# Fitting a minibinder to a DUF192 domain

How does a small helical protein grip a surface made mostly of loops? This site, on a DUF192 domain-containing protein from the Parcubacteria group, mixes aromatic rings, charged side chains and exposed backbone. A binder must cover the greasy parts without stranding polar groups away from water.

Target: MKWIWIILIMAGMFGFGYLFENKETKIADMQNLAGTYKIRGVPIDIEIADTDKERIKGLSGRKNLEENEGLLFVFDTEGYHGIWMKDMNFNIDIAWLDKNKKIIHIEKNVSPKTYPKVFYAFEEEKPILSLYVLETKSDFFEKANIKVGDLFEF

Starting binder, 67 residues: MSQSLLDLFGAGDNPRTLEQIYRAIRAYRAGDPAGEAALREVLPPEELDAFAENMLRFFRALKRSEQ

Modelled complex:
């Protein structure tokens, strides 16, 4: 109870990720994902946010991203992962991915001025679960022709 | 850049954080000082109404999808 409001920004669905004894193996696999990858054949340099602290911080406070840079949020469990633009200085594109690394929802050109709006993944008007969130500089998704349904092989 | 507003279900020792956020918002909208105090731990006062409205829209959508 003491943590509820301080932790509005905390990771993921309750708890099943904490129940898996191989959490360290999963974390090591995800931390090895940082680097240069391709989505729809377009190169993108990926940083990983896979701890509570890193996910809460996100890209806040940065002046910009380079054209082909991205931050991949990795959550321990599927959930309704909300993204907001607190302390952001530039527009971004956001994709939510399911456990199969398929893009299930996209928000383009999200402005810092939208804060404190929280963005969630929807299929039509139904909220949907995700396991990853990818954030890139604005226009990257359009330039790469990224669509809902695309796989991101990381 | 974004700061992730992370789902509260994985945080700490309380798996019901979405429900508790909902209750705090409802209390705030009803004029209960405890609701405002809870939201103020994360948000400045000038942002409370916009946040509450956005989250209530999400909660309504979530409730419809569970029916």

All structures and outcomes here are computed, and real binding may differ. Each round makes substitutions in the reference, the best binder so far.

## p.Leu5His + p.Ala61Glu

Binder Leu5 lies against target Trp84 and forms a backbone hydrogen bond with Gly82, while binder Ala61 grazes target Phe122, Glu125 and Pro127. Can these positions turn polar?

Computed binding goes down, and no reliable pose emerges. Histidine may suit the greasy contact poorly, or glutamate may repel Glu125.

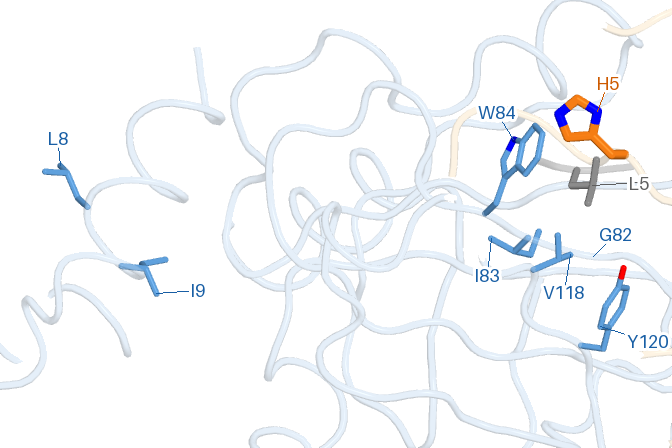
Binder p.Leu5His near target Gly82, Trp84 and Val118, with the old side chain gray, the new one orange and target residues blue. In every panel, a dashed line is a polar contact in that particular model; the discussion ignores those that don't recur across predictions.

## p.Gln3Glu + p.Pro15Val

Binder Gln3 touches target Ile56 and Lys57, hydrogen-bonding to the Ile56 backbone. Pro15, in helix 2, has no lasting contact. What does this pair do?

It sends computed binding down and leaves the placement uncertain. Glutamate cannot donate a hydrogen bond as glutamine can, which may matter, though losing proline could too.

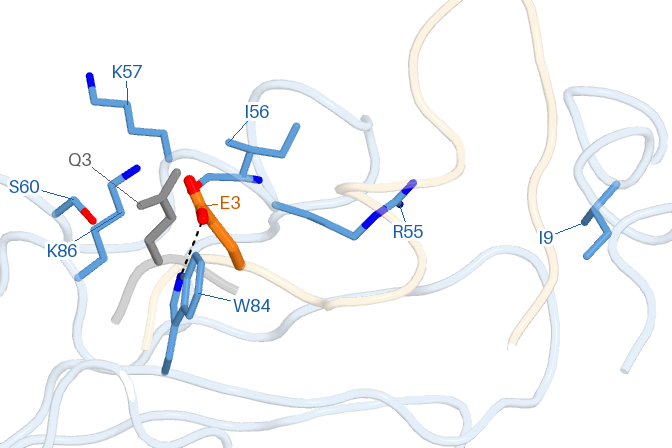
Binder p.Gln3Glu near target Ile56 and Lys57.

## p.Asn54His + p.Phe58Leu

In helix 4, binder Asn54 meets target Lys117 and hydrogen-bonds to the Val118 backbone. Binder Phe58 nestles against target Tyr80, Tyr120 and Pro127. Will other shapes serve?

Down goes computed binding, with no dependable pose. Leucine lacks a flat face for those rings, and histidine may misplace the hydrogen bond; either could be responsible.

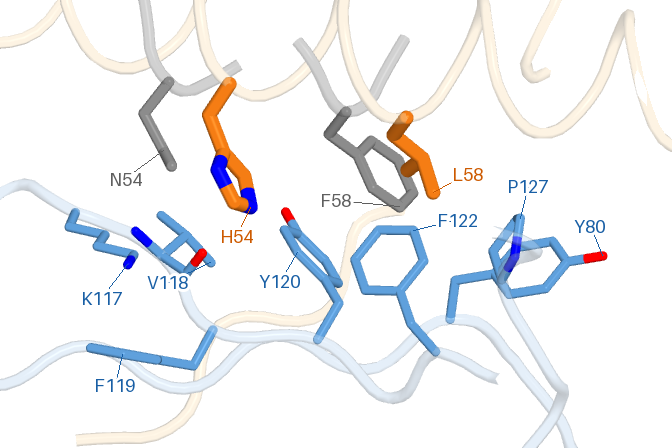
Binder p.Asn54His + p.Phe58Leu near target Tyr80, Lys117, Val118 and Tyr120.

## p.Ala11Trp + p.Ile21Leu

Neither binder Ala11, in a loop, nor Ile21, in helix 2, touches the target consistently. Does adding a large ring matter?

Computed binding holds about level, so the reference stays. The pose shifts and binder Asp13 gains a hydrogen bond to target His81, but neither new side chain finds a steady partner.

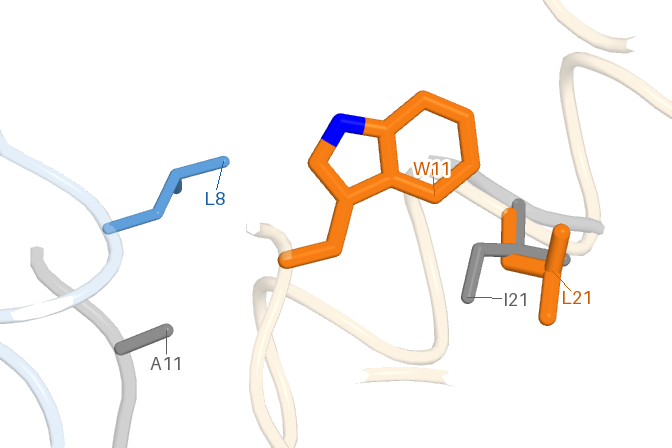
Binder p.Ala11Trp + p.Ile21Leu with target Leu8, the old binder overlaid on the new pose.

## p.Leu5Ile + p.Glu41Ala

Binder Leu5 contacts target Gly82 and Trp84, while Glu41 in helix 3 has no regular partner. What follows from moving a branch and removing a charge?

Computed binding is essentially unchanged, and the pair is set aside. In a shifted pose, Ile5 keeps the backbone bond and rests against target Gly82, Trp84 and Val118; Ala41 stays unengaged. A similar hydrophobic side chain seems acceptable at position 5.

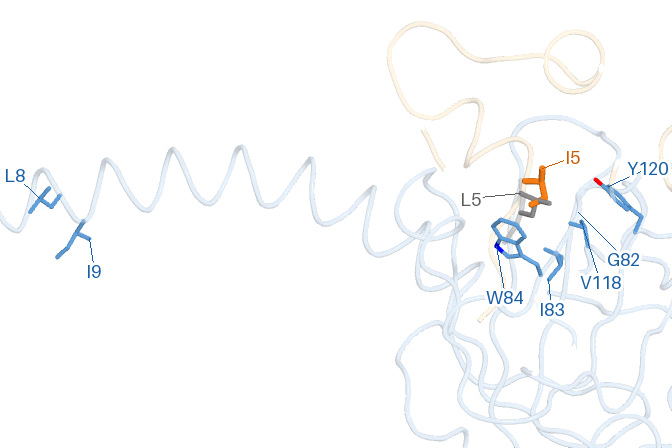
Binder p.Leu5Ile near target Gly82, Trp84 and Val118.

## p.Ser2Thr + p.Leu62Met

Binder Ser2 hydrogen-bonds to target Glu135, and binder Leu62 covers target Tyr80 and Pro127. Are two conservative substitutions interchangeable with the originals?

Computed binding goes down, and the binder has no convincing placement. Threonine's extra methyl might crowd the hydrogen bond, or flexible methionine might fit less snugly.

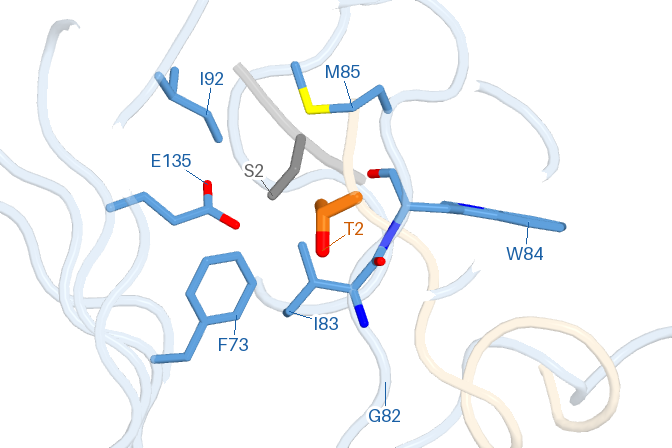
Binder p.Ser2Thr, overlaid on the earlier pose, near target Trp84 and Glu135.

## p.Leu6Glu + p.Ala11Asp

Binder Leu6, in helix 1, and Ala11 both lack steady target contacts. What happens when they become acidic?

Computed binding goes up, and this becomes the reference. Glu6 only brushes target Tyr80 and Asp11 remains free, but the pose shifts and the backbone of binder Val42 gains a hydrogen bond to target Lys86. The benefit may come from that repositioning.

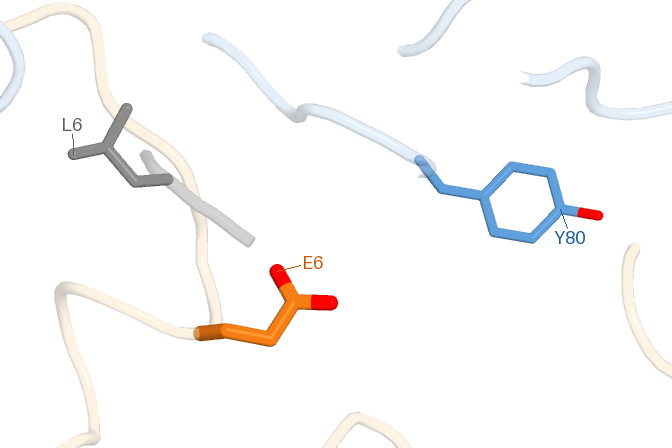
Binder p.Leu6Glu near target Tyr80, the old binder overlaid on the new pose.

## p.Gln3Glu + p.Phe58Asp

Binder Gln3 now leans on target Ile56, and binder Phe58 still meets target Tyr80, Tyr120 and Pro127. Is there room for two more acids?

Computed binding goes down sharply, with no trustworthy pose. Aspartate would put a charge where a ring was sheltered, a likely cost, although Glu3 has also featured in an earlier decline.

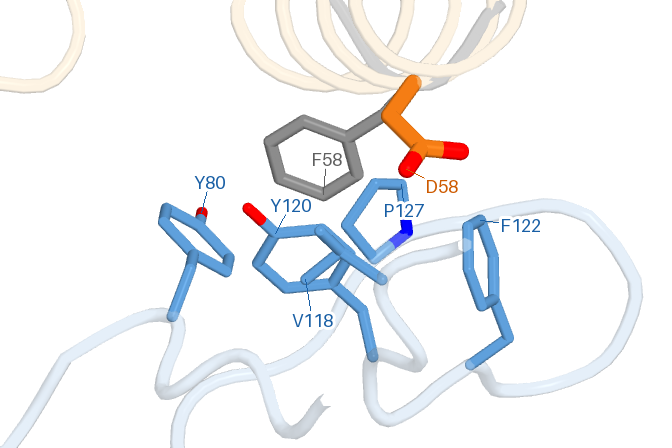
Binder p.Phe58Asp, overlaid on the earlier pose, near target Tyr80, Tyr120 and Pro127.

## p.Leu8Phe + p.Leu18Val

Binder Leu8 rests on target Trp84, and binder Leu18 just reaches target Tyr80. How does enlarging one and shortening the other play out?

The variant's computed binding goes down. Phe8 reaches target Trp84 and Lys86, while Val18 loses touch. As the pose moves, binder Val42 loses its bond to Lys86 and binder Leu43 leaves target Tyr115. The ring may displace its neighbors, or valine may loosen the binder's own packing.

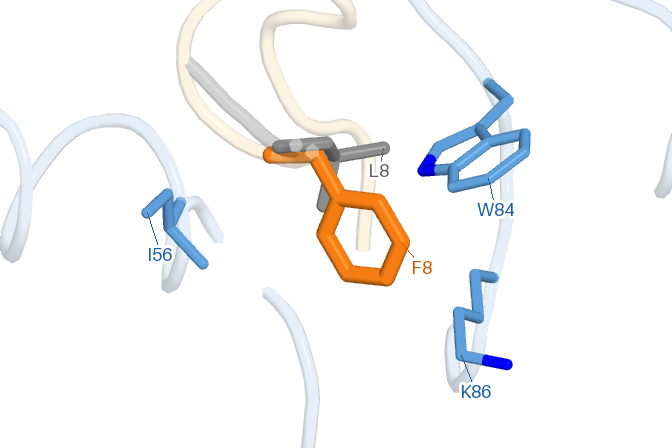
Binder p.Leu8Phe near target Trp84 and Lys86, the old binder overlaid on the new pose.

## p.Leu5Arg + p.Ala61Val

In this reference, binder Leu5 contacts target Val118, and binder Ala61 contacts target Pro127. Can both take something larger?

Computed binding goes a long way down, and no pose is credible. Arginine brings charge to a hydrophobic contact, while valine adds bulk and favors helices less than alanine does. Both are plausible causes.

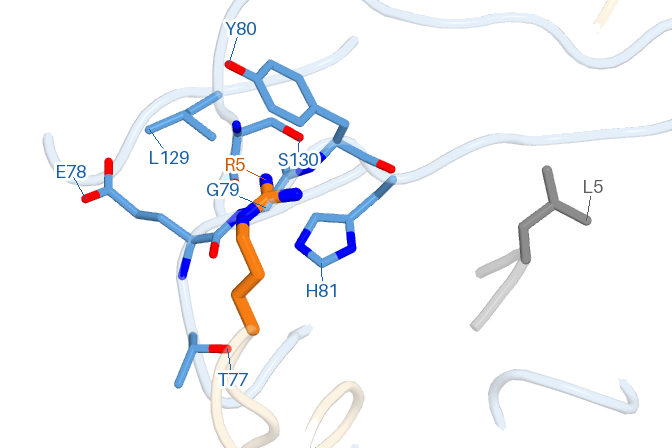
Binder p.Leu5Arg, overlaid on the earlier pose, near target Tyr80 and His81.

## p.Phe58Met + p.Ser65Val

Binder Phe58 sits against target Tyr80, Tyr120 and Pro127, and binder Ser65 against target Lys126. Will two nonpolar replacements do?

The pair takes computed binding steeply down and yields no reliable placement. Methionine is greasy but not flat, suggesting that shape matters at position 58, though valine may share the blame.

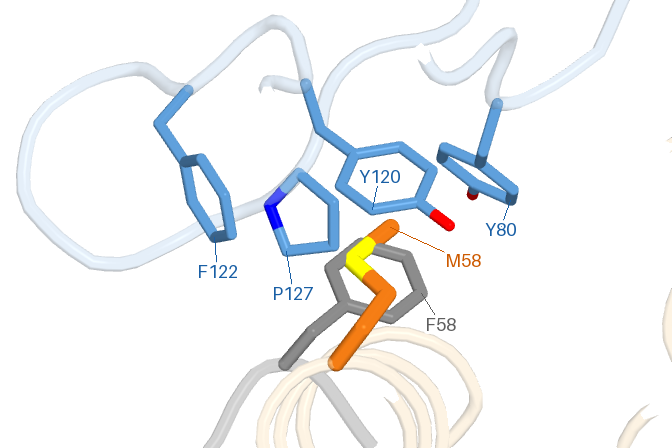
Binder p.Phe58Met near target Tyr80, Tyr120 and Pro127.

## p.Leu5Glu + p.Phe58Gln

Binder Leu5 touches target Val118, and binder Phe58 touches target Tyr80, Tyr120 and Pro127. What if both become polar?

Computed binding goes far down, leaving the pose unresolved. Two hydrophobic contacts are replaced at once by groups that are probably costly to take out of water.

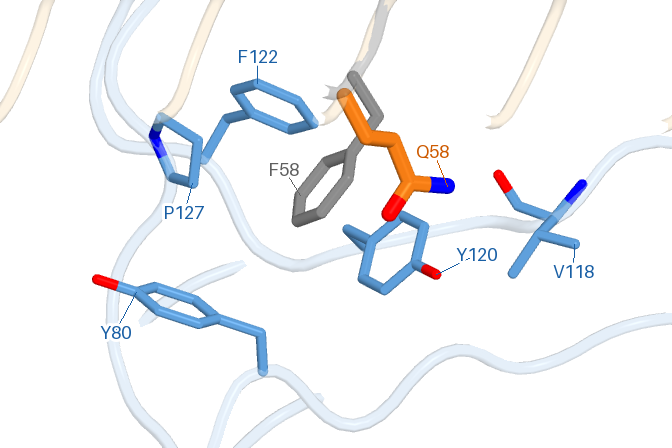
Binder p.Phe58Gln, overlaid on the earlier pose, near target Tyr80, Tyr120 and Pro127.

## p.Leu62Gln + p.Ser65Gly

Near the end of helix 4, binder Leu62 covers target Tyr80 and Pro127, and binder Ser65 meets target Lys126. How sensitive is this edge?

Here computed binding goes down. Gln62 keeps Pro127 but loses Tyr80, Gly65 hardly reaches Lys126, and binder Ala61 slips off Pro127. Less hydrophobic cover and a helix loosened by glycine could both contribute.

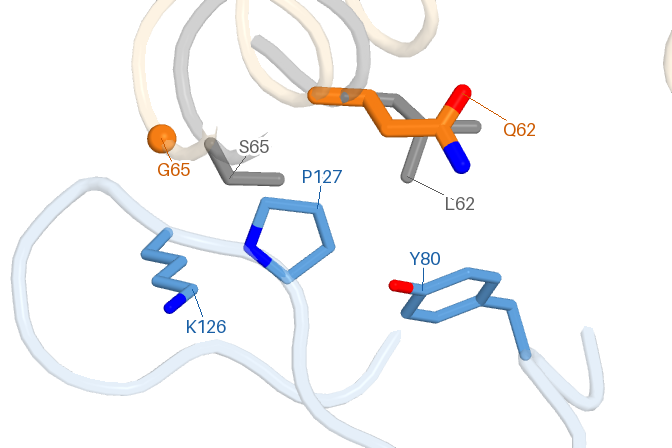
Binder p.Leu62Gln + p.Ser65Gly near target Tyr80, Lys126 and Pro127.

## p.Pro44Glu + p.Asn54Asp

Binder Pro44, in a loop, skims target Tyr115. Binder Asn54 contacts target Lys117 and the Val118 backbone. How do acids fare here?

Up goes computed binding, giving a new reference. Asp54 keeps those contacts and adds a salt bridge to Lys117, a plausible source of the gain, while Glu44 has no steady partner. The pose also shifts: binder Glu47 gains a hydrogen bond to Tyr115 but leaves target Pro116, and binder Leu43 leaves Tyr115.

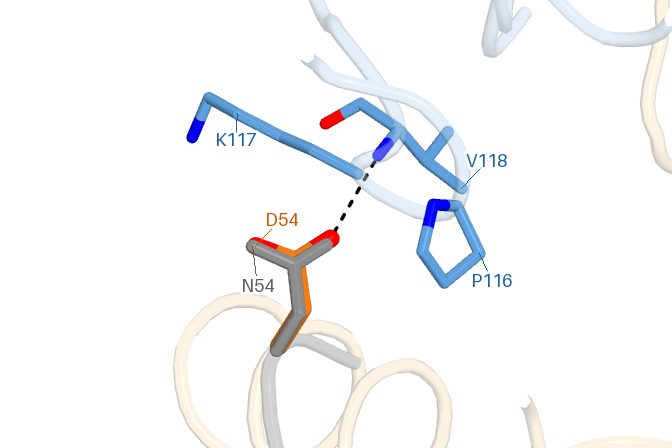
Binder p.Asn54Asp near target Lys117 and Val118, the old binder overlaid on the new pose.

## p.Glu19Leu + p.Phe58Ile

Binder Glu19, in helix 2, has no regular contact. Binder Phe58 now touches target Phe122 as well as Tyr80, Tyr120 and Pro127. Can branched hydrocarbons stand in?

Computed binding goes down heavily, without a dependable pose. Every replacement of Phe58 so far has accompanied a decline, which points to the ring, although none was made alone.

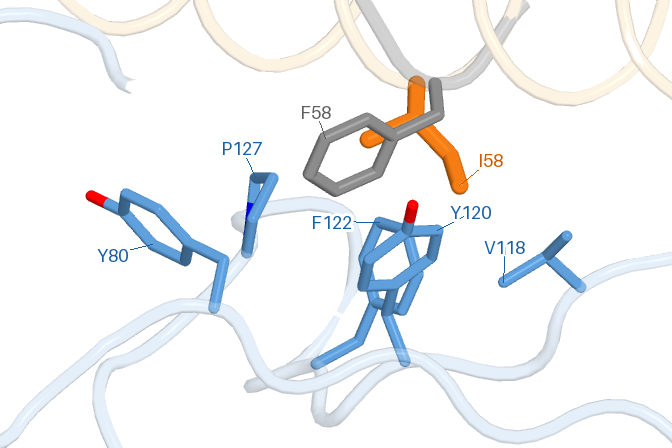
Binder p.Phe58Ile, overlaid on the earlier pose, near target Tyr80, Tyr120, Phe122 and Pro127.

## p.Leu8Gln + p.Glu47Ala

Binder Leu8 contacts target Ile56 and Trp84, while binder Glu47 lies against target Tyr115 and hydrogen-bonds to it. What comes of exchanging these side chains?

Computed binding goes up, and both substitutions enter the reference. Gln8 keeps Trp84, and Ala47 settles on target Pro116. Binder Met1 leaves target Lys86, but binder Gln3 gains a backbone bond with Trp84, Leu5 packs against target Gly82, and Glu6 hydrogen-bonds to target His81. A better-seated N-terminus may outweigh the losses.

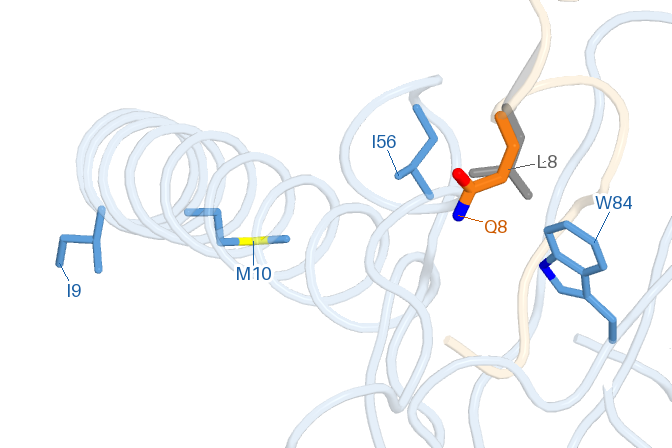
Binder p.Leu8Gln near target Ile56 and Trp84.

## p.Pro15Glu + p.Arg23Glu

Binder Pro15 and Arg23, both in helix 2, make no lasting target contact. Does charge matter there?

Computed binding goes up, so the reference takes both. Neither glutamate engages the target steadily, and the contacts leave the cause unclear. Elsewhere, binder Gln3 adds a hydrogen bond to the target's Trp84 backbone, Ser4 meets target Phe73, and Glu6 meets target Phe75. Binder Asp7 gives up a salt bridge with target Arg55 but escapes the like charge of target Asp52.

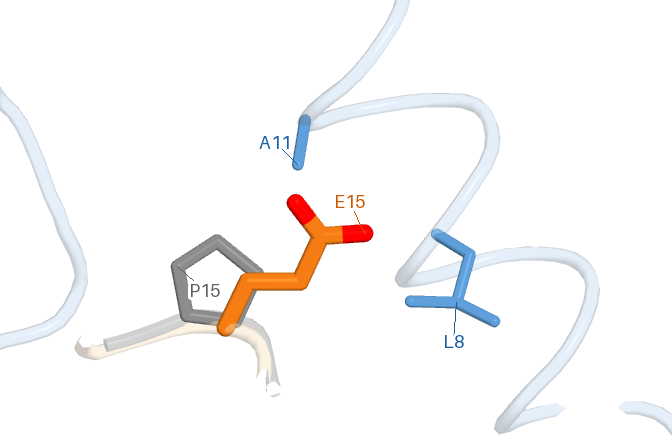
Binder p.Pro15Glu with target Leu8 and Ala11, the old binder overlaid on the new pose.

## p.Leu18Val + p.Glu44Ala

Binder Leu18 lightly touches target Tyr80 and Tyr120. Binder Glu44 now rests on target Tyr115 and hydrogen-bonds to it. Can both be trimmed?

Computed binding goes markedly down. Val18 loses contact and Ala44 only grazes Tyr115. In the shifted pose, binder Met1 and Ser2 find new partners, but Ser2 and Gln3 lose hydrogen bonds to target Trp84, and Gln3 another to target Leu59. The missing Tyr115 bond may matter, yet Val18 has now appeared in two declines.

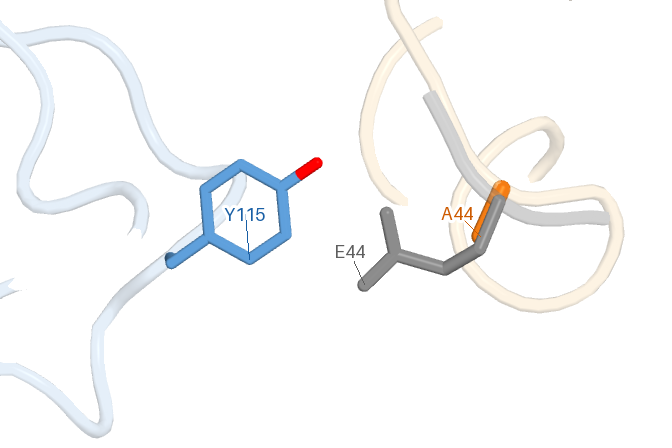
Binder p.Glu44Ala near target Tyr115.

## What this target asks of a binder

The best design carries p.Leu6Glu + p.Leu8Gln + p.Ala11Asp + p.Pro15Glu + p.Arg23Glu + p.Pro44Glu + p.Glu47Ala + p.Asn54Asp. Its computed binding is far above that of the start, with a confidently predicted interface.

Best design: MSQSLEDQFGDGDNERTLEQIYEAIRAYRAGDPAGEAALREVLEPEALDAFAEDMLRFFRALKRSEQ

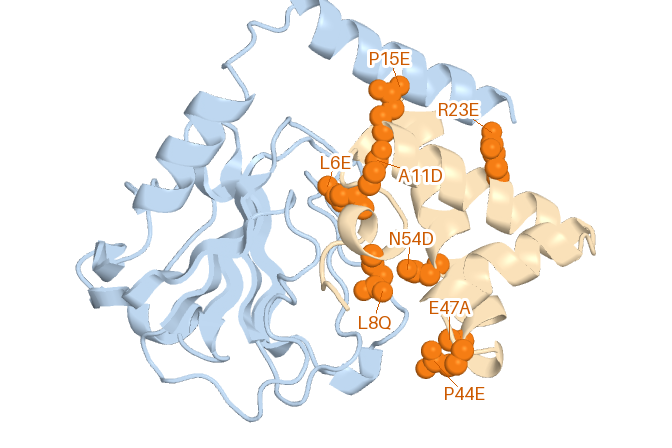
The final complex, with the target pale blue, the binder pale orange and side chains that differ from the start as orange spheres.

The predictions favor a hydrophobic face on binder helix 4, with Phe58 against target Tyr80, Tyr120 and Pro127, flanked by Leu62 and a small Ala61. Binder Leu5, Phe9, Leu43 and Phe51 surround target Trp84, and isoleucine appears tolerable at position 5.

Around these contacts they favor well-placed polar groups: binder Gln3 bonding to the target's Leu59 and Trp84 backbone and to Glu135, binder Glu6 to target His81, binder Glu44 to target Tyr115, and binder Asp54 to target Lys117 and the Val118 backbone.

They disfavor losing the ring at binder position 58, putting polar or charged groups at 5, placing an acid at 3, replacing Leu62 and shortening Leu18. Because the substitutions came in pairs, each preference is an inference, best supported where the pattern repeats, as at Phe58.